Minibinder substitutions on a putative phosphoglycerate mutase

The target is a putative phosphoglycerate mutase from Gammaproteobacteria, possibly one domain of it. The binder is a 63-residue minibinder made of three helices. All structures here are predicted, and each verdict of stronger or weaker is computed from how the predicted interface scores. Nothing is measured, so whether any design really binds is unknown.

Target sequence: MAQFYLVRHGQASFGTDNYDRLSELGHQQARWLGEYFAERDMGFDALVCGDLVRHRETGAGICEGLGVALPEDIQSGLNEFDFQSLVNAYLAQHPDQVPSEGAPVAAFYKALKTAMKHWRMDTLTGDLPESWQGFSDRVAAARDHIQQQYNDKDRLLIVSSGGAMAMFIKHILGASDEAVVELNLQIRNSSVSHGFFNQKVVRMASFNNVPHLDRPDRFDAITYY
Starting design: MSRKEKFEEFLSRFEEAQSNGKLTAEEEHGLFFIEAMISSANLSSEKKDILVRAMESLLDELR

Folding the sequences together gives this model.
């Protein structure tokens, strides 16, 4: 069976206007992951990635650490959903659901999950770029492309974002839509999820690993942004 | 300070806390959601001021 190594982009630059570019730490996370692969003589036959700048920059950093260039396969189906548009739609419809000034951070984390639930349940009105079902379908189409284009000897490096990766994993496992939200919120920057595929099946072996960061001098480099 | 200046101070303090390994996943996502809400055109100026103060208070608790 062929193999995939599904990687979340490195840490994004701070601030909503800069999010689609890696931070300095994000570039370093990507290089460390490439070095981790190189140290283990792990090779790849292609880089499949989303079309976002942070996806392309992560792929470039991994290739830098590997010391090789990889053939690129750009799949916009692996792009993240538009989080700011989701928040905008939620606030337009539920402005009174914003937690109070004295609320703990857990209340804001819960409110984020509530906003995602409204999108999942198709109960947001307004100008969202895509429905939850549309998001689900395009990730499935990217998986179908991968299964059709690659053969049993191929090893793929795949770069995407937490939401799209969680949806990809949901399709592999037959998990609930609710699980997509929970998985998304746990996926670390530059993490690796590993699995196997052929034209008929996709199987998952491991989830959300950061072996290149699991060191005493790198624990501060474990991020979720 | 203006709301803009307070917000930029928040971003600096948030980034510092993040770099020091002081934030859990829940804390990172919660604070990012506050940032996204403050950035939205669909929230009144008065509610944005409340969120900036909440953000300051939450970051003070992390000290």
């Amino acid at each position: 069976m062929a193999q995939f190594y599904l990687v979340r982009h490195g840490q994004a630059s701070f601030g909503t206007d800069n999010y689609d570019r890696l931070s300095e730490l994000g570039h370093q996370q990507a290089r460390w992951l490439g070095e981790y692969f190189a140290e283990r003589d792990m090779g790849f036959d292609a880089l499949v990635c989303g079309d976002l700048v942070r996806h392309r920059e992560t792929g470039a950093g991994i290739c830098e650490g590997l010391g090789v260039a990889l053939p690129e396969d750009i799949q916009s189906g692996l792009n993240e959903f538009d989080f700011q548009s989701l928040v905008n739609a939620y606030l337009a419809q539920h402005p009174d659901q914003v937690p109070s000034e004295g609320a703990p951070v857990a209340a804001f984390y819960k409110a984020l999950k509530t906003a995602m639930k409204h999108w999942r349940m198709d109960t947001l009105t307004g100008d969202l770029p895509e429905s939850w079902q549309g998001f689900s379908d395009r990730v499935a189409a990217a998986r179908d492309h991968i299964q059709q284009q690659y053969n049993d000897k191929d090893r793929l490096l795949i770069v995407s974002s937490g939401g799209a990766m969680a949806m990809f994993i949901k399709h592999i496992l037959g998990a609930s839509d609710e699980a997509v939200v929970e998985l998304n919120l746990q996926i670390r920057n530059s993490s690796v999820s590993h699995g196997f595929f052929n034209q008929k099946v996709v199987r998952m072996a491991s989830f959300n690993n950061v072996p290149h960061l699991d060191r005493p001098d790198r624990f501060d480099a474990i991020t979720y942004y | 300070m203006s709301r803009k200046e307070k917000f930029e101070e928040f971003l600096s303090r948030f980034e510092e806390a993040q770099s020091n390994g002081k934030l859990t996943a829940e804390e990172e996502h919660g604070l990012f959601f506050i940032e996204a809400m403050i950035s939205s055109a669909n929230l009144s100026s008065e509610k944005k001021d409340i969120l900036v103060r909440a953000m300051e208070s939450l970051l003070d608790e992390l000290r």

In the starting model, helix 2 of the binder lies at the center of the interface. Its Phe33 packs among the target's Val87, Tyr90, Ala111 and Leu112, and its Ala36 sits against the target's Phe83 and Val87. Helix 1 places Leu11 and Phe14 on the target's own Phe14. Helix 3 lays Leu51 on the target's Val98 and Phe108, while its Arg53 forms a salt bridge with the target's Glu101. Each design below changes the working design, meaning the best one so far.

1. Rank Ser39Asn against the working design: which is predicted to bind the target more strongly? Neither; they look equivalent, and the working design stays as it is. Ser39, near the end of helix 2, only grazes the target's Thr16 and Gln84, and Asn39 only grazes Gln84. With so little contact before or after, the substitution probably has little to act on.

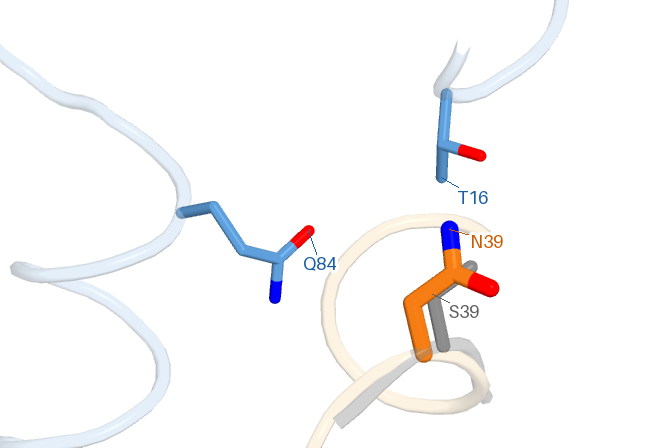
Close-up of Ser39Asn, with the old side chain in gray, the new one in orange and the target's Thr16 and Gln84 in blue. Throughout, dashed lines are the polar contacts of just the one model drawn; only those that persist from model to model count as bonds in the text.

2. For binding to the target, is the variant with Glu27Lys, Ile34Glu and Glu35Gln, all on helix 2, an upgrade or a downgrade? A large downgrade, by prediction, and it is dropped. The model no longer places the binder reliably, so there are no new contacts to read. Before, Ile34 packed on the target's Phe108, Glu35 packed on Thr16, and Glu27 made only slight contact with Val105. A charge at position 34, facing an aromatic ring, is a likely culprit, though the three substitutions are not separated.

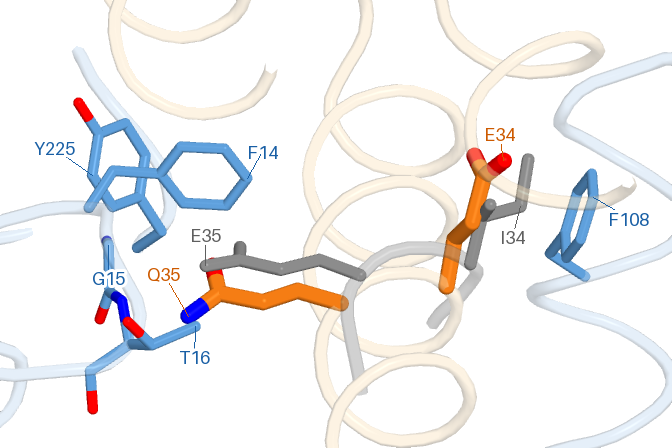
Close-up of Glu35Gln and Ile34Glu, with the target's Phe14, Gly15, Thr16, Phe108 and Tyr225.

3. If Leu43Met went into the binder, would the complex with the target be more or less stable? Less stable, according to the prediction, so Leu43 stays. This residue sits in the loop after helix 2 and packs on the target's Leu91. Met43 keeps that contact and adds Val98, so the contacts do not explain the loss.

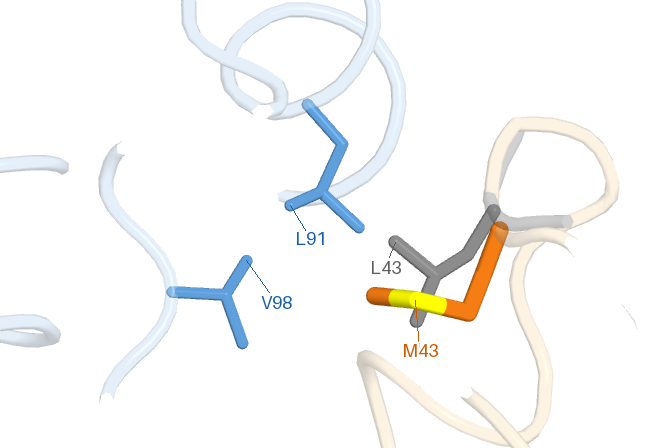
Close-up of Leu43Met, with the target's Leu91 and Val98.

4. Would you be able to tell whether Lys47Tyr damages the interface between this binder and the target? Yes, binding is predicted to suffer, and Lys47 is kept. At the start of helix 3, the Lys47 side chain hydrogen-bonds to the backbone of the target's Pro95. Tyr47 gives that up, packing on Val98 and bonding to the backbone of Pro99 instead. The bulky ring may simply suit this spot less well than a slim, flexible chain.

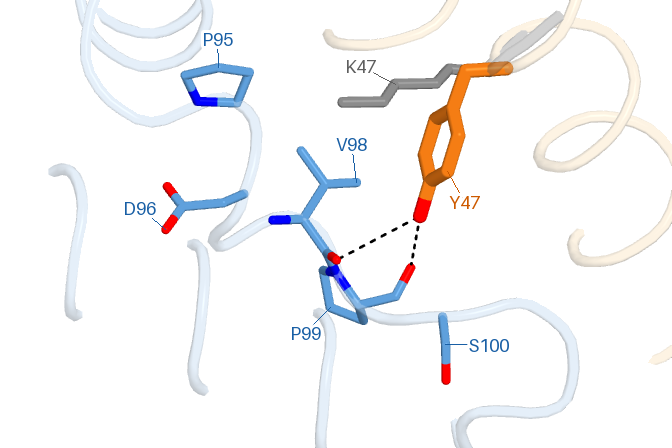
Close-up of Lys47Tyr, with the target's Pro95, Asp96, Val98, Pro99 and Ser100.

5. Assume Leu51Met were introduced. Is binding to the target predicted to drop? No, it is predicted to stay level, and the working design is unchanged. Leu51, on helix 3, packs on the target's Val98 and Phe108, and Met51 does the same. Both side chains are greasy and similar in size, which probably explains the tie.

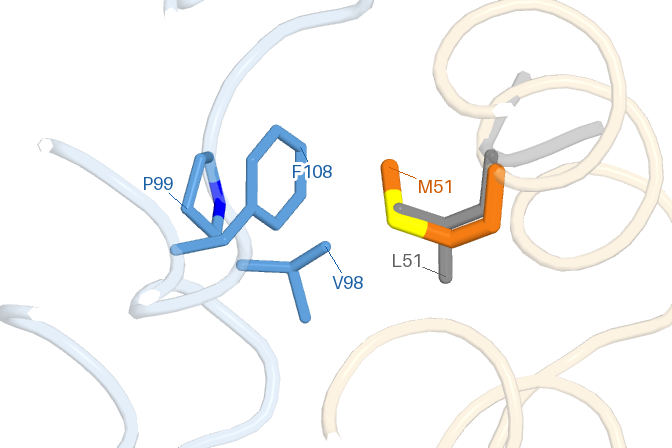
Close-up of Leu51Met, with the target's Val98, Pro99 and Phe108.

6. Rank the combination of Glu28Asp, Phe33Ala and Ala36Val against the working design: which is predicted to bind more strongly? The working design, by a wide margin, so none of the three is kept. The binder loses its reliable placement. Glu28 had packed on the target's Tyr224 and bonded to its backbone, Phe33 had filled the space between Val87, Tyr90, Ala111 and Leu112, and Ala36 had packed on Phe83 and Val87. Shrinking Phe33 to Ala probably leaves a hole at the center, but the trio cannot be split.

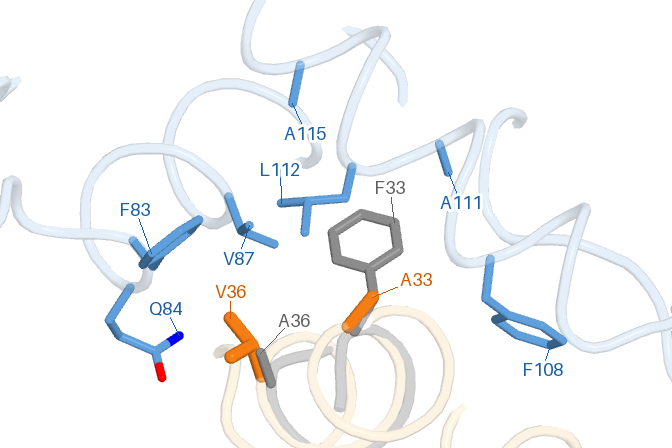
Close-up of Phe33Ala and Ala36Val, with the target's Phe83, Gln84, Val87, Phe108, Ala111, Leu112 and Ala115.

7. For binding to the target, is the variant with Gly30Ala, Phe33His and Leu43Asp an upgrade or a downgrade? Again a large predicted downgrade, and it is set aside. No reliable placement survives. Gly30 had only brushed the target's Val105, Phe108 and Tyr109, whereas Phe33 and Leu43 packed on greasy residues, Leu43 on Leu91. Putting more polar groups in both of those places is the likely problem, though which matters more is open.

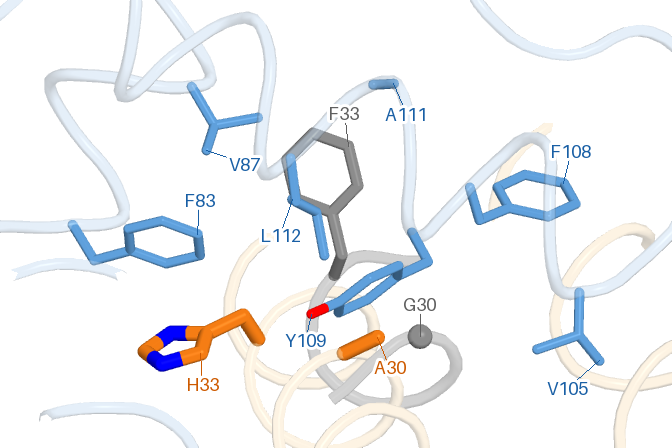
Close-up of Phe33His and Gly30Ala, with the target's Phe83, Val87, Phe108, Ala111 and Leu112 among the residues drawn.

8. If Ala36Gly, Asn42Asp and Leu51Met went into the binder together, would the complex be more or less stable? Less stable, the model predicts, and all three are dropped. Gly36 keeps its backbone hydrogen bond to the target's Gln84 but no longer packs on Phe83 and Val87. Asp42 loses the side-chain bond to the backbone of Asn88 and the packing on Leu91. Met51 keeps Phe108 but not Val98. Since Leu51Met alone held level, suspicion falls on the other two, perhaps through the lost side-chain contact at Gly36.

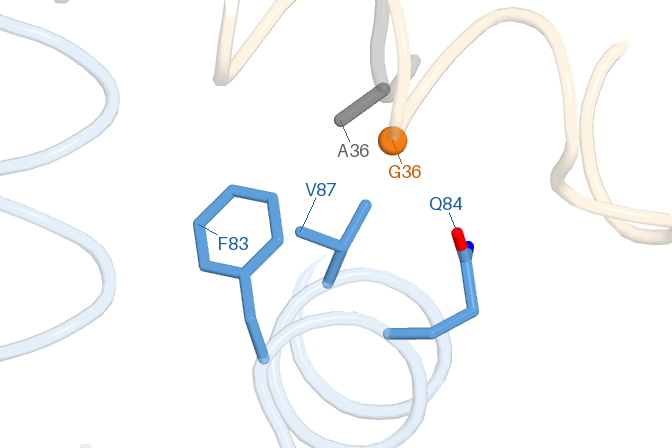
Close-up of Ala36Gly, with the target's Phe83, Gln84 and Val87.

9. Would you be able to tell whether Ser39Asn, Leu51Glu and Arg53Phe together damage the interface? Yes, binding is predicted to suffer badly, and the working design stands. The binder's placement is lost. Ser39Asn was neutral alone, so the harm more likely comes from helix 3. There, Leu51 had packed on the target's Val98 and Phe108, and Arg53 had paired with Glu101. One substitution puts a charge on a greasy patch and the other removes a charge that had a partner.

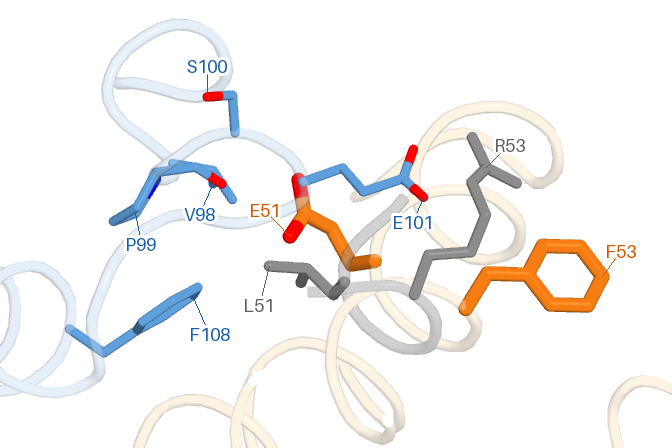
Close-up of Leu51Glu and Arg53Phe, with the target's Val98, Pro99, Ser100, Glu101 and Phe108.

10. Assume Ser57Arg were introduced. Is binding to the target predicted to drop? No, it is predicted to rise, and Arg57 joins the working design. Ser57, on helix 3, has no steady contact with the target. The Arg57 side chain hydrogen-bonds to the backbone of Glu101, Gly102 and Ala103 and packs on Gly102. Its length and polarity probably let it reach a loop that Ser cannot.

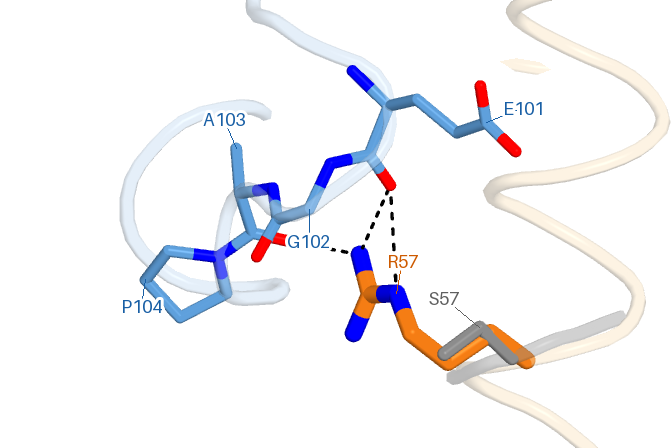
Close-up of Ser57Arg, with the target's Glu101, Gly102, Ala103 and Pro104.

11. Rank the combination of Glu26Tyr, Phe32Leu and Ile50Lys against the working design: which is predicted to bind more strongly? The working design, so all three are left out. Tyr26 keeps the target's Tyr109 but loses Ala106. Leu32 still packs on Phe14 and Tyr225, as Phe32 did. Lys50 only skims Glu101, where Ile50 had packed. Thinner packing may be the cause, but no single substitution can be blamed.

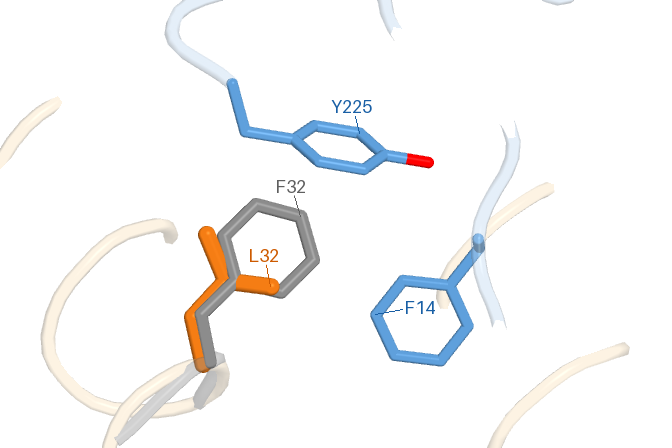
Close-up of Phe32Leu, with the target's Phe14 and Tyr225.

12. For binding to the target, is the variant with Phe33Ala, Ser39Asp and Ile50His an upgrade or a downgrade? A large downgrade, as predicted, and nothing is carried forward. This time the binder stays placed. Asp39 gains a hydrogen bond to the target's Gln84 and packs on Thr16, while His50 bonds to the backbone of Pro99 and Glu101. Ala33, however, touches only Phe108 and loses Val87, Tyr90, Ala111 and Leu112. The new polar contacts apparently do not make up for that lost bulk.

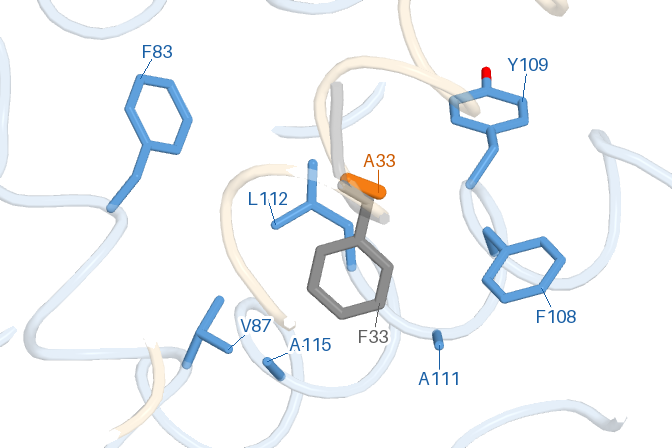
Close-up of Phe33Ala, with the target's Phe83, Val87, Phe108, Tyr109, Ala111, Leu112 and Ala115.

13. If Asn42Ser went into the binder, would the complex be more or less stable? About equally stable, by prediction, and Asn42 stays for now. Ser42, in the loop after helix 2, still hydrogen-bonds to the backbone of the target's Asn88 and packs on Leu91 and Ala92, adding Asn88 itself. Both side chains are small and polar, which probably makes them interchangeable here.

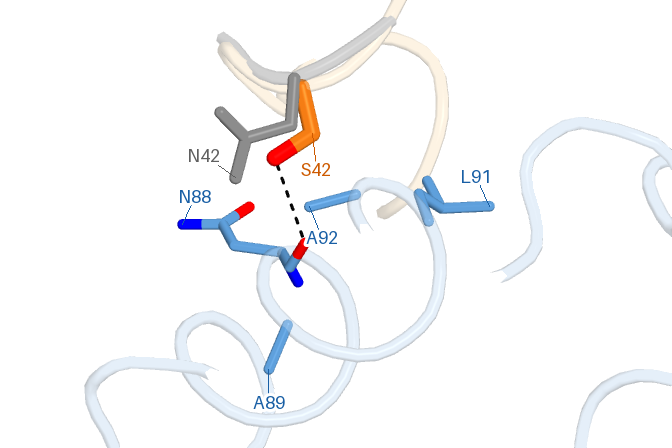
Close-up of Asn42Ser, with the target's Asn88, Ala89, Leu91 and Ala92.

14. Would you be able to tell whether Glu35Lys, Ser39Gln and Asn42Ser together damage the interface? No, they are predicted to benefit binding, and all three enter the working design. Lys35 packs on the target's Tyr19, where Glu35 had only slight contact with Phe14 and Gly15. Gln39 still touches Thr16 and Gln84 only lightly. Ser42 repeats its earlier contacts and was neutral alone, so the gain probably depends on Lys35, Gln39 or the combination.

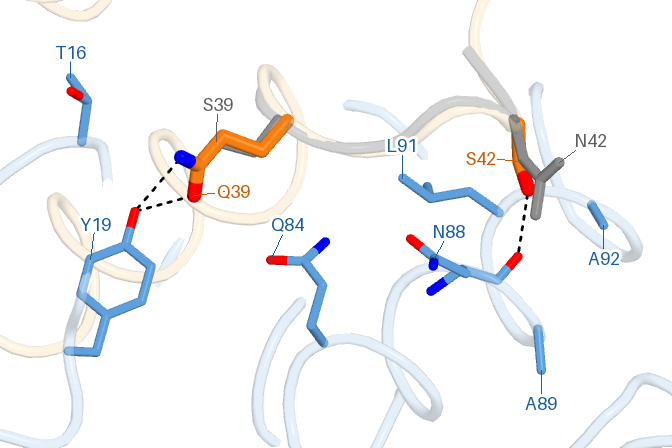
Close-up of Asn42Ser and Ser39Gln, with the target's Thr16, Tyr19, Gln84, Asn88, Ala89, Leu91 and Ala92.

15. Assume Phe7Leu, Glu28Ser and Lys47Gln were introduced. Is binding predicted to drop? No, it is predicted to rise, and all three are kept. Leu7, on helix 1, packs on the target's Thr16, where Phe7 had no steady contact. Gln47 bonds to the backbone of Pro95, which Lys47 by now only grazed. Ser28 keeps Tyr224 but loses Thr223 and the hydrogen bonds to the backbone of Tyr224 and Tyr225. The gains presumably outweigh that loss, but the shares are unknown.

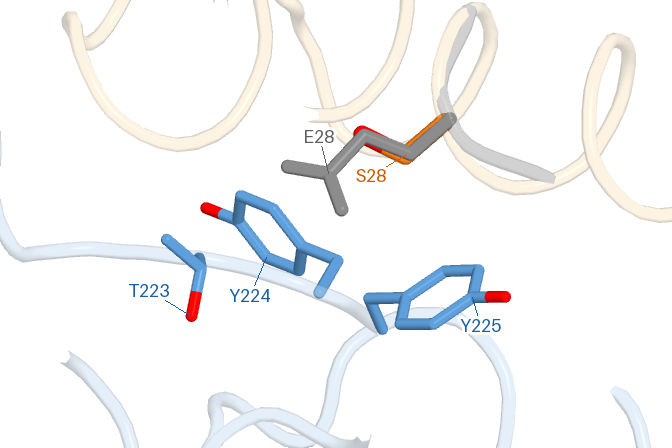
Close-up of Glu28Ser, with the target's Thr223, Tyr224 and Tyr225.

16. Rank Leu62Met against the working design: which is predicted to bind more strongly? Neither; they look equivalent, and Leu62 remains. Leu62, near the end of helix 3, has no steady contact with the target, while Met62 packs on Val105. One added greasy contact at the edge seems to count for little.

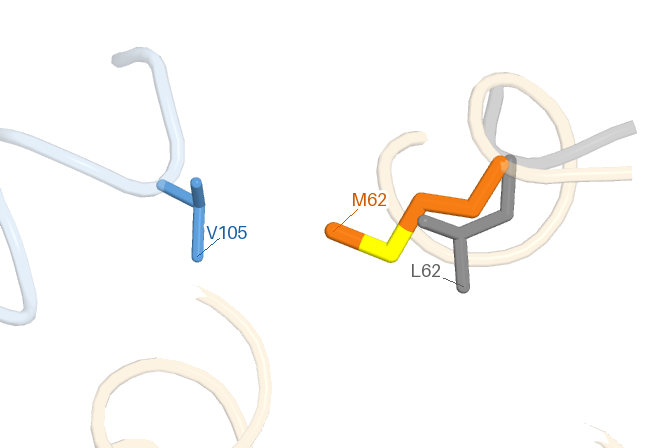
Close-up of Leu62Met, with the target's Val105.

The best design overall is therefore the one from design 15. It carries Phe7Leu, Glu28Ser, Glu35Lys, Ser39Gln, Asn42Ser, Lys47Gln and Ser57Arg, and is predicted to bind far more strongly than the start.

Final design: MSRKEKLEEFLSRFEEAQSNGKLTAEESHGLFFIKAMIQSASLSSEQKDILVRAMERLLDELR

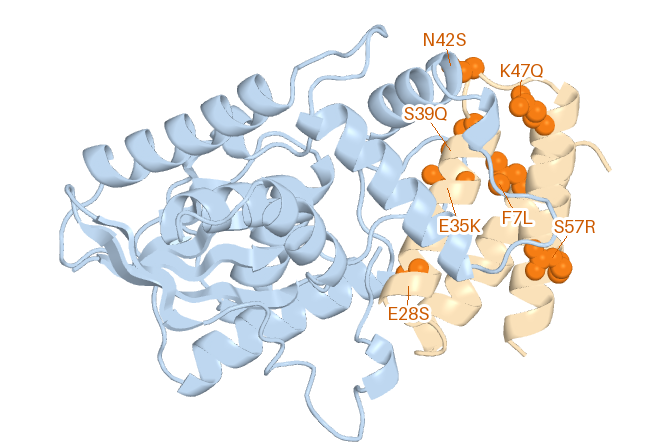
The whole final complex, with the target in pale blue, the binder in pale orange and the side chains that differ from the start as orange spheres.

What this target wants from a binder

The predictions favor a greasy center on helix 2. Position 33 wants a large aromatic side chain: Ala and His appear there only in designs that fall far behind, though always with other substitutions. Position 36 seems to want Ala, since Gly and Val both come in losing groups. Ile34 suits the target's Phe108, and a charge there is best avoided.

On helix 3, position 51 wants a greasy side chain; Leu and Met are level, while Glu appears in a failed group. Arg53 is worth keeping opposite the target's Glu101. Arg57 has the clearest support, because it improves the prediction alone by reaching the backbone of residues 101 to 103. Position 47 favors a flexible polar chain that can reach Pro95, and Tyr is worse there.

In the loop between these helices, Leu43 outdoes even Met, and position 42 wants a small, uncharged polar residue such as Asn or Ser. Positions 39 and 62 are forgiving of the single substitutions tried. Above all, avoid trading central greasy bulk for new polar contacts at the edge.